Side-chain substitutions in a minibinder against an LTXXQ motif family protein

The starting design was a helical minibinder of 92 residues that lay with its second and third helices against a largely helical site on its target, an LTXXQ motif family protein from Mesorhizobium soli (possibly a single domain of it). Every structure and every judgment of binding below was computed rather than measured.

Target sequence: MEITMLRAAIVGVTALLISSSTLAYAQTAAPTDAQGASNDWKELTDVRIDLIKAALQLTPEQQKLWPAVESAIRARAEVRRDRIENLQKMRSDQPDFFDILRNRANNMAQRANGLKQYADAWEPLYKTLDDKQKARLRFVAMLAAHEAREWIAEEGGGE

Starting design: DDEREELIAEIERFMEKLKEEQKEGPDFMDEDMQLFLDVMDKALKIFRDRLKKNPDSEVIVEVGKSYLAIFKKLFKRIVEKVAKKKEEDDDD

Predicted starting complex, target first:
């Protein structure tokens, strides 16, 4: 039960911030301003990391384990950004069936590796969390899932 | 610019409401509600500080508005649950 709630919490927060940054990026990104778009993604990722850390209220000993978790959160944000850029490129390149098949295989492999790295980074910290810290993480996940549903409904799905 | 300043002011007013509820309601708030109010307060501080620090960022304005709207809805639910618990205690 706690593992299911932790998975929901982590996925929900990630999906929420990715959805918000995708929406904001699509509205504000200029075709030639790659530096501005990169700064937006970095700022949104930093906000997401700050929110998770603030919710957890880590002890000084637990803070030693946080850099690995932060790195994993950033790595997942980078994978999401790269996938969006690849999707946009595929639309303009009009790829054939074998290009689509290879791209799908690459995305699946990248996701699998990312999940392993994410789990490896989170597990040492999670094992040290007390029940109150786990409850805070669950609330962050529920908050993120609630916003993600409302953003999708208001937007009509984006892309 | 005016939109950003209005959002900062609204965030600060909402943080005051959170603090008032935390002072008056601890007997009728379970531990989860208190934790959630604390998380909202910490998140609002992060948005306020970034709005002040990065005056040209439209993305922080949009994300801040989204989170503030969600927090207001959740705060309303907390206040309603606290009022319901007060009513139940009056019946006992």
């Amino acid at each position: 039960m706690e593992i299911t709630m932790l998975r929901a919490a982590i996925v929900g927060v990630t999906a929420l911030l990715i959805s918000s940054s995708t929406l904001a990026y699509a509205q504000t990104a200029a075709p030639t301003d790659a530096q501005g778009a990169s700064n937006d993604w970095k700022e949104l990722t930093d906000v997401r990391i700050d929110l998770i850390k603030a919710a957890l209220q880590l002890t000084p000993e637990q803070q030693k384990l946080w850099p690995a978790v932060e790195s994993a959160i950033r790595a997942r944000a980078e994978v999401r950004r790269d996938r969006i850029e690849n999707l946009q490129k595929m639309r303009s390149d009009q790829p054939d069936f074998f290009d689509i098949l290879r791209n799908r295989a690459n995305n699946m492999a990248q996701r699998a590796n990312g999940l392993k790295q994410y789990a490896d980074a989170w597990e040492p910290l999670y094992k040290t969390l007390d029940d109150k810290q786990k409850a805070r993480l669950r609330f962050v996940a529920m908050l993120a899932a609630h916003e993600a549903r409302e953003w999708i409904a208001e937007e009509g799905g984006g892309e | 610019d005016d939109e950003r300043e209005e959002l900062i002011a609204e965030i600060e007013r909402f943080m005051e409401k959170l603090k008032e509820e935390q002072k008056e309601g601890p007997d009728f708030m379970d531990e989860d509600m208190q934790l959630f109010l604390d998380v909202m307060d910490k998140a609002l501080k992060i948005f306020r500080d970034r709005l002040k620090k990065n005056p040209d960022s439209e993305v922080i304005v949009e994300v801040g508005k989204s989170y503030l709207a969600i927090f207001k809805k959740l705060f309303k639910r907390i206040v309603e649950k606290v009022a319901k618990k007060k009513e139940e205690d009056d019946d006992d």

The binder's Leu35, Phe36, Val39, Ile46, Phe47, Tyr67 and Phe71 covered a mostly nonpolar surface that included the target's Val47, Leu51, Ala55, Phe139 and Leu143. Around it, the binder's Glu31, Asp38 and Arg50 formed salt bridges with the target's Lys132, Arg136 and Asp50, respectively. Each trial modified the best design so far, here called the parent sequence. Substituted residues always belong to the binder, and the residues they contact to the target.

1. Glu3 was changed to Pro and Ser66 to Arg. Glu3 had no stable target contact, while Ser66 hydrogen-bonded to Glu147. In predicted binding, the advantage went to the variant, which became the parent sequence. Pro3 stayed clear of the target, but Arg66 lay along Glu147 and Trp151 and formed a salt bridge with Glu154. A long cationic side chain probably suited this acidic and aromatic patch, although the substitutions were not tested separately.

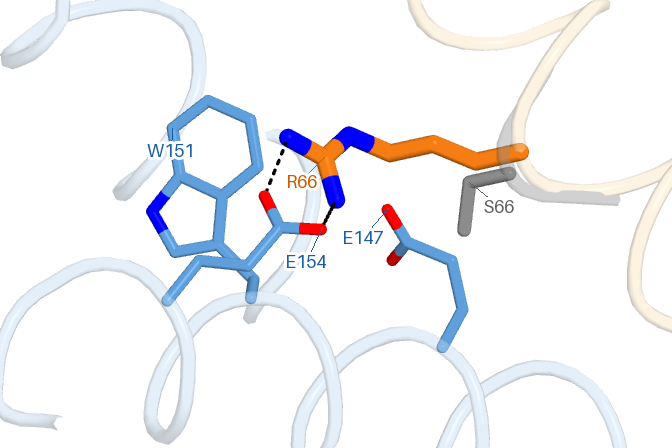
Ser66 to Arg beside Glu147, Trp151 and Glu154, with the old side chain in gray, the new one in orange and target residues in blue. The close-ups each come from a single predicted structure, whose polar contacts are dashed; some don't hold up in repeat predictions, and the text doesn't count them.

2. Ser57 to Glu was paired with Phe71 to Trp. The loop serine had hydrogen-bonded to Glu43, and Phe71 had rested on Leu143. The predicted effect on binding was strongly negative, and the parent was kept. The variant could not be placed reliably on the target. Glu57 may have repelled Glu43, or the larger indole may have lacked room.

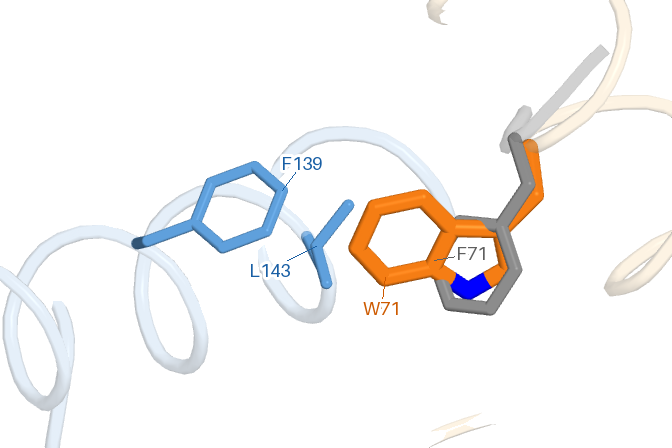
Phe71 to Trp, laid onto the earlier design's pose, near the target's Phe139 and Leu143.

3. Ile46, which lay against Asp50 and Leu51, became Asn, and Lys73, salt-bridged to Glu150 in the parent, became Glu. These substitutions were expected to lower affinity sharply and were discarded. No dependable binding geometry emerged. Either could have been responsible, since one would set a polar amide against a leucine and the other would bring like charges together.

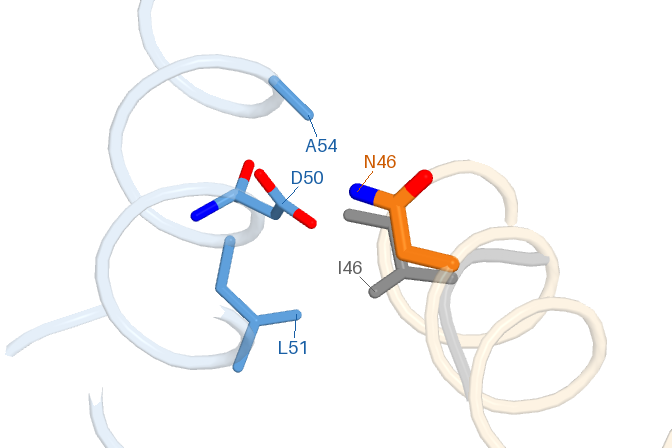
Ile46 to Asn, laid onto the earlier design's pose, with the target's Asp50, Leu51 and Ala54.

4. Leu35 to Gln and Phe36 to Val altered neighbors that both touched Phe139, with Leu35 also reaching Ala135 and Arg136. The pair seemed to leave predicted affinity intact, and the parent stood. Gln35 hydrogen-bonded to Arg136 and Val36 still met Phe139, while the binder's Asp38 lost its salt bridge to Arg136. Gains and losses may have canceled.

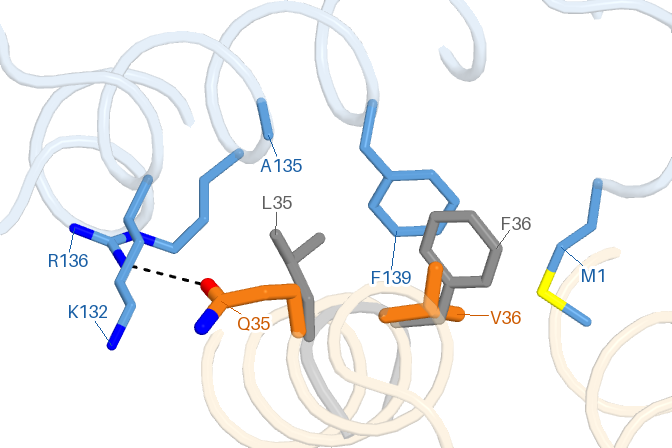
Leu35 to Gln and Phe36 to Val, with target residues including Ala135, Arg136 and Phe139.

5. Ile60, in contact with Glu43, became Arg, and Arg66, which engaged Glu147, Trp151 and Glu154, became Lys. I read the prediction as a loss for binding, so neither was retained. The binder shifted, and its Arg60 and Arg50 formed salt bridges with Glu43, while its Asn54 and Ser57 lost their hydrogen bonds to that residue. Lys66 only grazed Ala29 and Glu159. Positive charge alone apparently did not preserve the arginine's contacts, though the shift could have begun at either position.

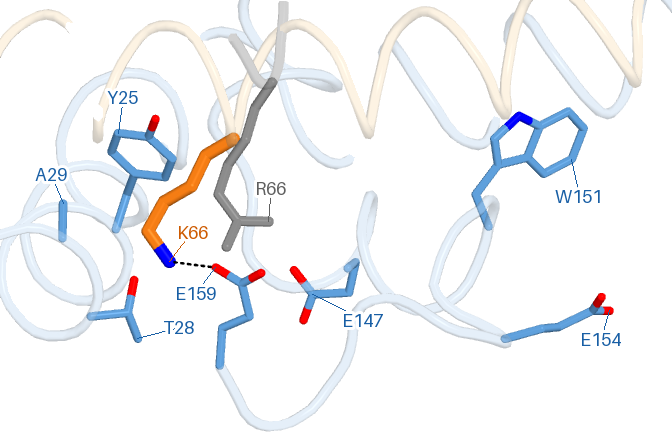
Arg66 to Lys, with target residues including Ala29, Glu147, Trp151, Glu154 and Glu159.

6. Val61 was replaced by Phe and Phe71 by Ala. Only Phe71 had touched the target, at Leu143. Set against the parent, the variant's computed affinity came out ahead, and both substitutions were carried forward. Neither new residue made a lasting target contact, but the binder's Met40 now reached Leu143 and its Asn54 settled against Glu43. Less bulk at position 71 may have let the helices seat better, consistent with the tryptophan result in trial 2, though Phe61 may also have contributed.

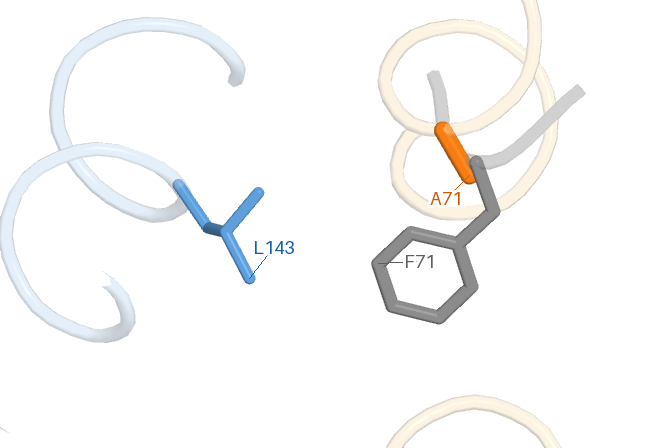
Phe71 to Ala near the target's Leu143.

7. Arg50 to Tyr was combined with Arg66 to His. Arg50 had touched Val47 and paired with Asp50, and Arg66 had spanned Glu147, Trp151 and Glu154. In modeled binding, the advantage lay heavily with the parent, which was kept. Tyr50 still met Val47 and hydrogen-bonded to Asp50, His66 retained only Trp151, and the binder's Asn54 let go of Glu43. Giving up the salt bridges to these acidic patches was the likely cost.

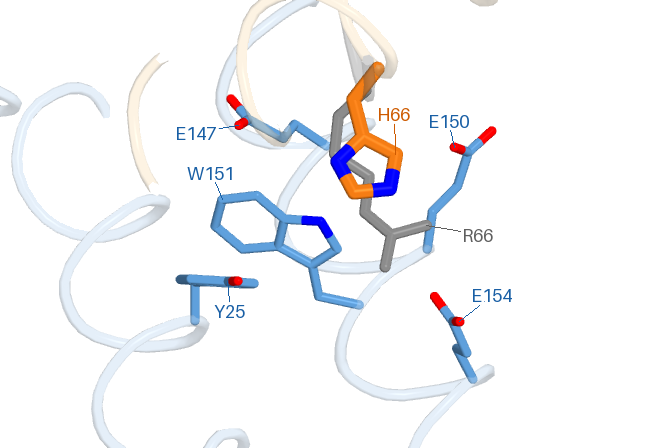
Arg66 to His, with target residues including Glu147, Trp151 and Glu154.

8. Ile46, resting on Asp50 and Leu51, was shortened to Val, and Lys72, with no steady target partner, became Ala. The computed effect on binding was positive, and this variant became the parent sequence. Val46 kept the same partners, and Ala72 had none. Elsewhere, the binder's Glu31 regained its salt bridge to Lys132, its Leu35 moved from Ala135 to Lys132 and its Asp32 met Phe139, while its Met40 left Leu143. A smaller, still nonpolar side chain may have eased the seating of the second helix, but its share of the gain was not isolated.

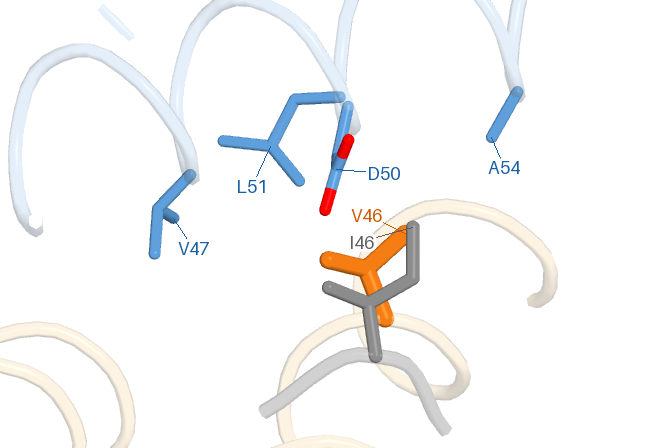
Ile46 to Val beside the target's Val47, Asp50, Leu51 and Ala54.

9. Arg13 to Gln and Phe14 to Leu fell in the first helix, where neither residue had a persistent target contact. They were expected to lower affinity greatly and were dropped. The new residues also stayed off the target, yet the binder's Arg66 and Tyr67 drew away from Glu147, and its Asp32 from Phe139. Direct contacts did not explain this, although the first helix may have helped support the other two.

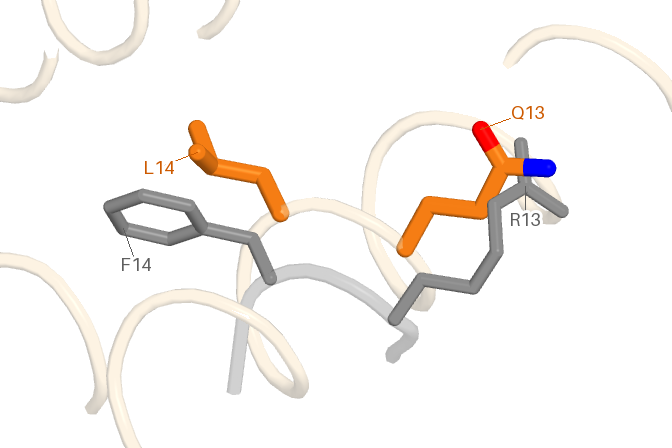
Arg13 to Gln and Phe14 to Leu, with no target residue close enough to be drawn.

10. Phe36, which covered Phe139, Met142 and Leu143, became Lys, and Lys42, which touched Ala54, became Gly. Modeled affinity seemed essentially unchanged, and the parent remained. Lys36 kept only Phe139, and Gly42 scarcely reached Ala54. The binder's Met40 gained Phe139 and its Asp38 hydrogen-bonded to Gln57, perhaps offsetting the lost packing. As in trial 4, an aromatic ring at position 36 appeared dispensable.

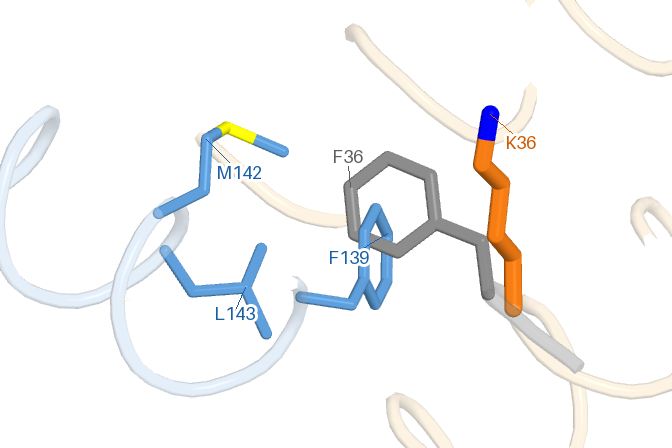
Phe36 to Lys beside the target's Phe139, Met142 and Leu143.

11. Lys42 to Glu accompanied Ile70 to Leu. Lys42 had met Ala54, and Ile70 had lain across His146, Glu147 and Glu150. I took the prediction as a large loss for binding, and the parent was retained. Glu42 only brushed Ala54 and Gln57, while Leu70 contacted Leu143 and His146. The binder's Arg66 and Tyr67 lost their packing against Glu147, and Tyr67 also left Leu51. Leucine's different branching may have unsettled the third helix, although the charge reversal could also have mattered.

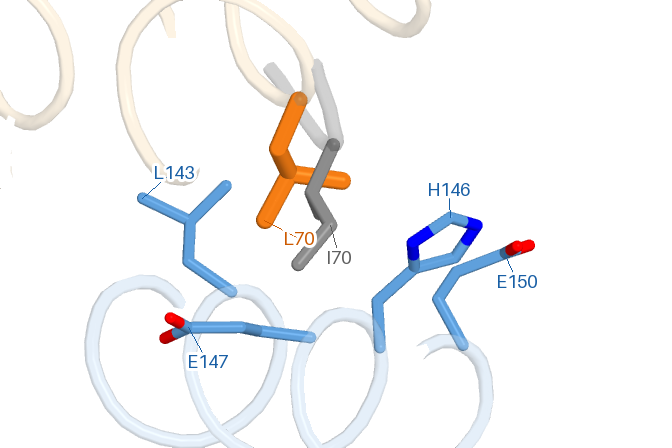
Ile70 to Leu among the target's Leu143, His146, Glu147 and Glu150.

12. Val39, nestled among Ala55, Arg136, Phe139 and Val140, became Ile, and Val63, lightly touching Leu44, became Ala. The variant's predicted affinity came out far behind the parent's, and it was set aside. Ile39 no longer reached Val140, Ala63 made only marginal contacts, and the binder's Tyr67 again lost Leu51 and Glu147. The extra carbon may have overfilled a snug site, or the alanine may have left the third helix poorly supported.

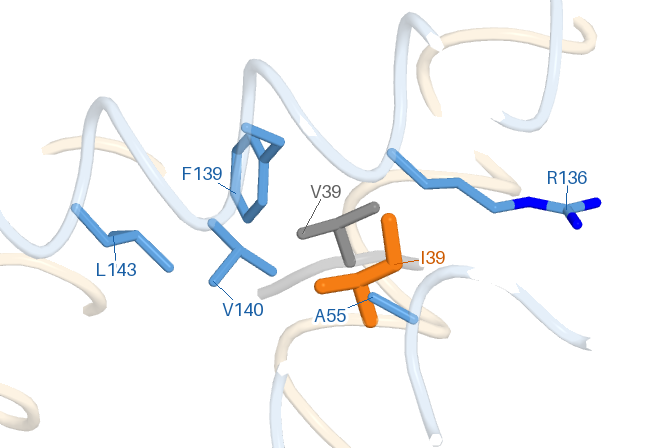
Val39 to Ile among the target's Ala55, Arg136, Phe139, Val140 and Leu143.

13. Val46 was changed to Asn and Asn54 to Arg. The valine had contacted Asp50 and Leu51, and the asparagine had hydrogen-bonded to Glu43. Predicted binding strongly favored the parent, which stayed in place. The variant's position on the target was left uncertain. Together with trial 3, this suggested that position 46 needed to be nonpolar, although Asn46 was never tested alone.

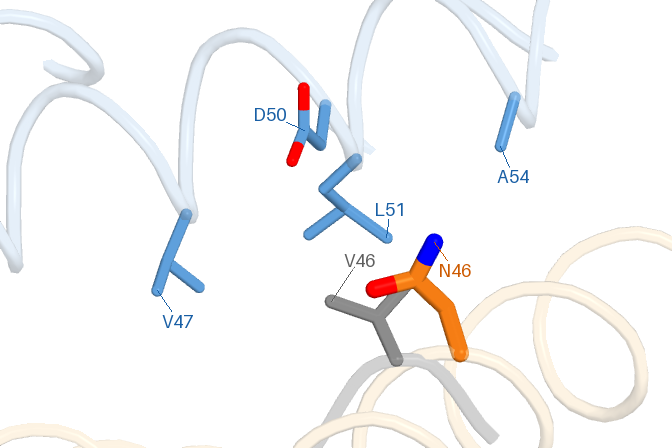
Val46 to Asn with the target's Val47, Asp50, Leu51 and Ala54.

14. Glu31, salt-bridged to Lys132, became Gln, and Tyr67, which reached Leu51, Leu143 and Glu147, became Leu. The modeled effect on binding was strongly negative, and neither was adopted. Gln31 had no regular partner, and Leu67 only skimmed Leu143 and Glu147. Leucine was probably too short to span the target's helices as tyrosine had, and the lost salt bridge may have added to the cost.

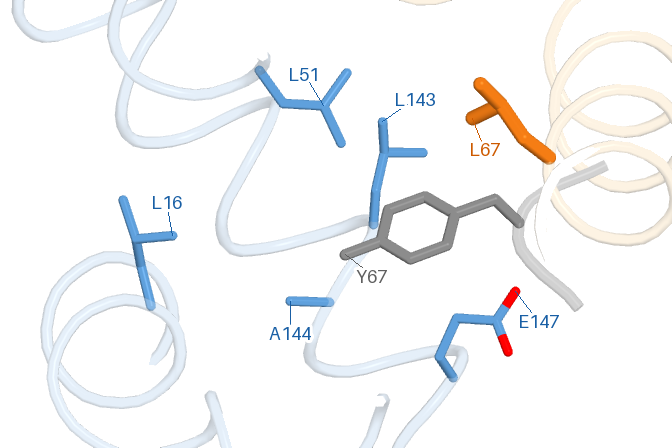
Tyr67 to Leu, with target residues including Leu51, Leu143 and Glu147.

15. Arg50 to Trp was tried with Val63 to Tyr. Arg50 had engaged Val47 and Asp50, while Val63 had just reached Leu44. The pair was expected to lower affinity substantially and was not kept. No trustworthy complex was obtained. As in trial 7, an aromatic residue at position 50 could not supply the charge pairing, and Tyr63 may also have crowded the interface.

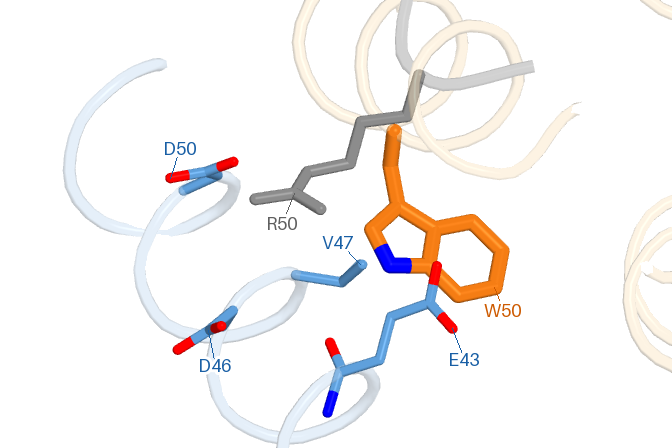
Arg50 to Trp, laid onto the earlier design's pose, with the target's Glu43, Asp46, Val47 and Asp50.

16. Asp32, which leaned on Phe139, became Phe, and Ser57, hydrogen-bonded to Glu43, became Gln. This seemed to diminish predicted affinity severely, leaving the parent in place. The variant had no convincing placement. Since neutral Gln57 accompanied a large loss just as Glu57 had, the loop may have required a small side chain, though Phe32 could equally have been responsible.

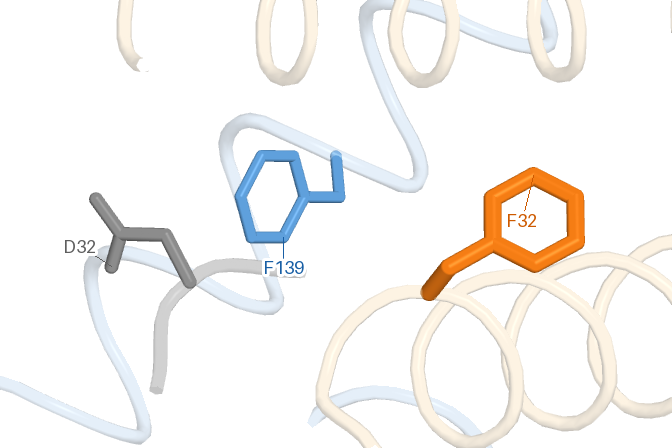
Asp32 to Phe, laid onto the earlier design's pose, beside the target's Phe139.

17. Asp32 to Arg was combined with Phe36 to His. Both old residues had touched Phe139, and Phe36 also Met142 and Leu143. I judged the predicted change in binding to be negligible, and the parent was kept. Arg32 made no sustained contact, His36 retained Phe139, and the binder's Met40 and Leu74 moved onto that ring. Phe139 apparently could be covered in several ways.

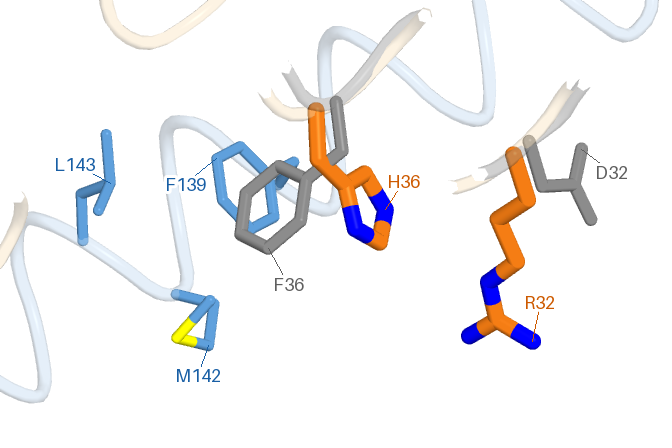
Asp32 to Arg and Phe36 to His near the target's Phe139, Met142 and Leu143.

The best design was the variant from trial 8, carrying Glu3 to Pro, Ile46 to Val, Val61 to Phe, Ser66 to Arg, Phe71 to Ala and Lys72 to Ala. It was predicted to bind far better than the starting design, and its interface was modeled with confidence.

Final design: DDPREELIAEIERFMEKLKEEQKEGPDFMDEDMQLFLDVMDKALKVFRDRLKKNPDSEVIFEVGKRYLAIAAKLFKRIVEKVAKKKEEDDDD

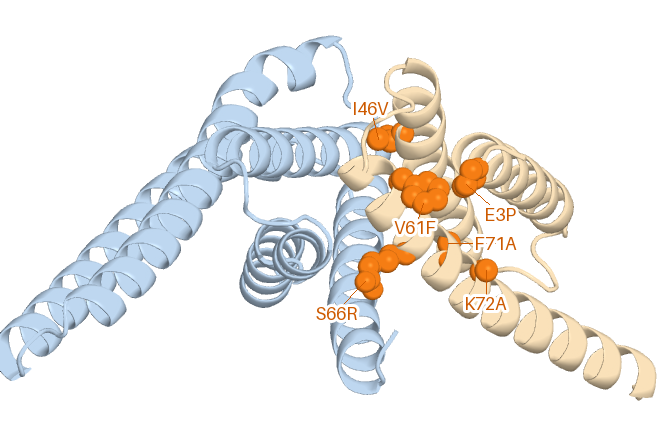
The final complex, with the target in pale blue, the binder in pale orange and the side chains that differ from the start as orange spheres.

Because substitutions came in pairs, preferences at single positions remained inferences. The predictions favored a closely fitted nonpolar center, with the binder's Val39 against the target's Ala55 and Val140, Val46 and Phe47 over Leu51, Tyr67 spanning Leu51, Leu143 and Glu147, and Ile70 along His146 to Glu150. They also favored complementary charges around it, with the binder's Arg50, Arg66 and Lys73 facing the target's Asp50, Glu154 and Glu150, and its Glu31 and Asp38 facing Lys132 and Arg136. The binder's short polar Asn54 and Ser57 suited the target's Glu43, position 71 did well with alanine, and position 36 tolerated varied side chains. The predictions argued against a polar residue at binder position 46, replacement of either interface arginine, longer side chains at 54 or 57, added bulk at 39 or 71, resizing Val63, and leucine at 67 or 70. They also cautioned against assuming that the first helix could be altered freely because it lay away from the target.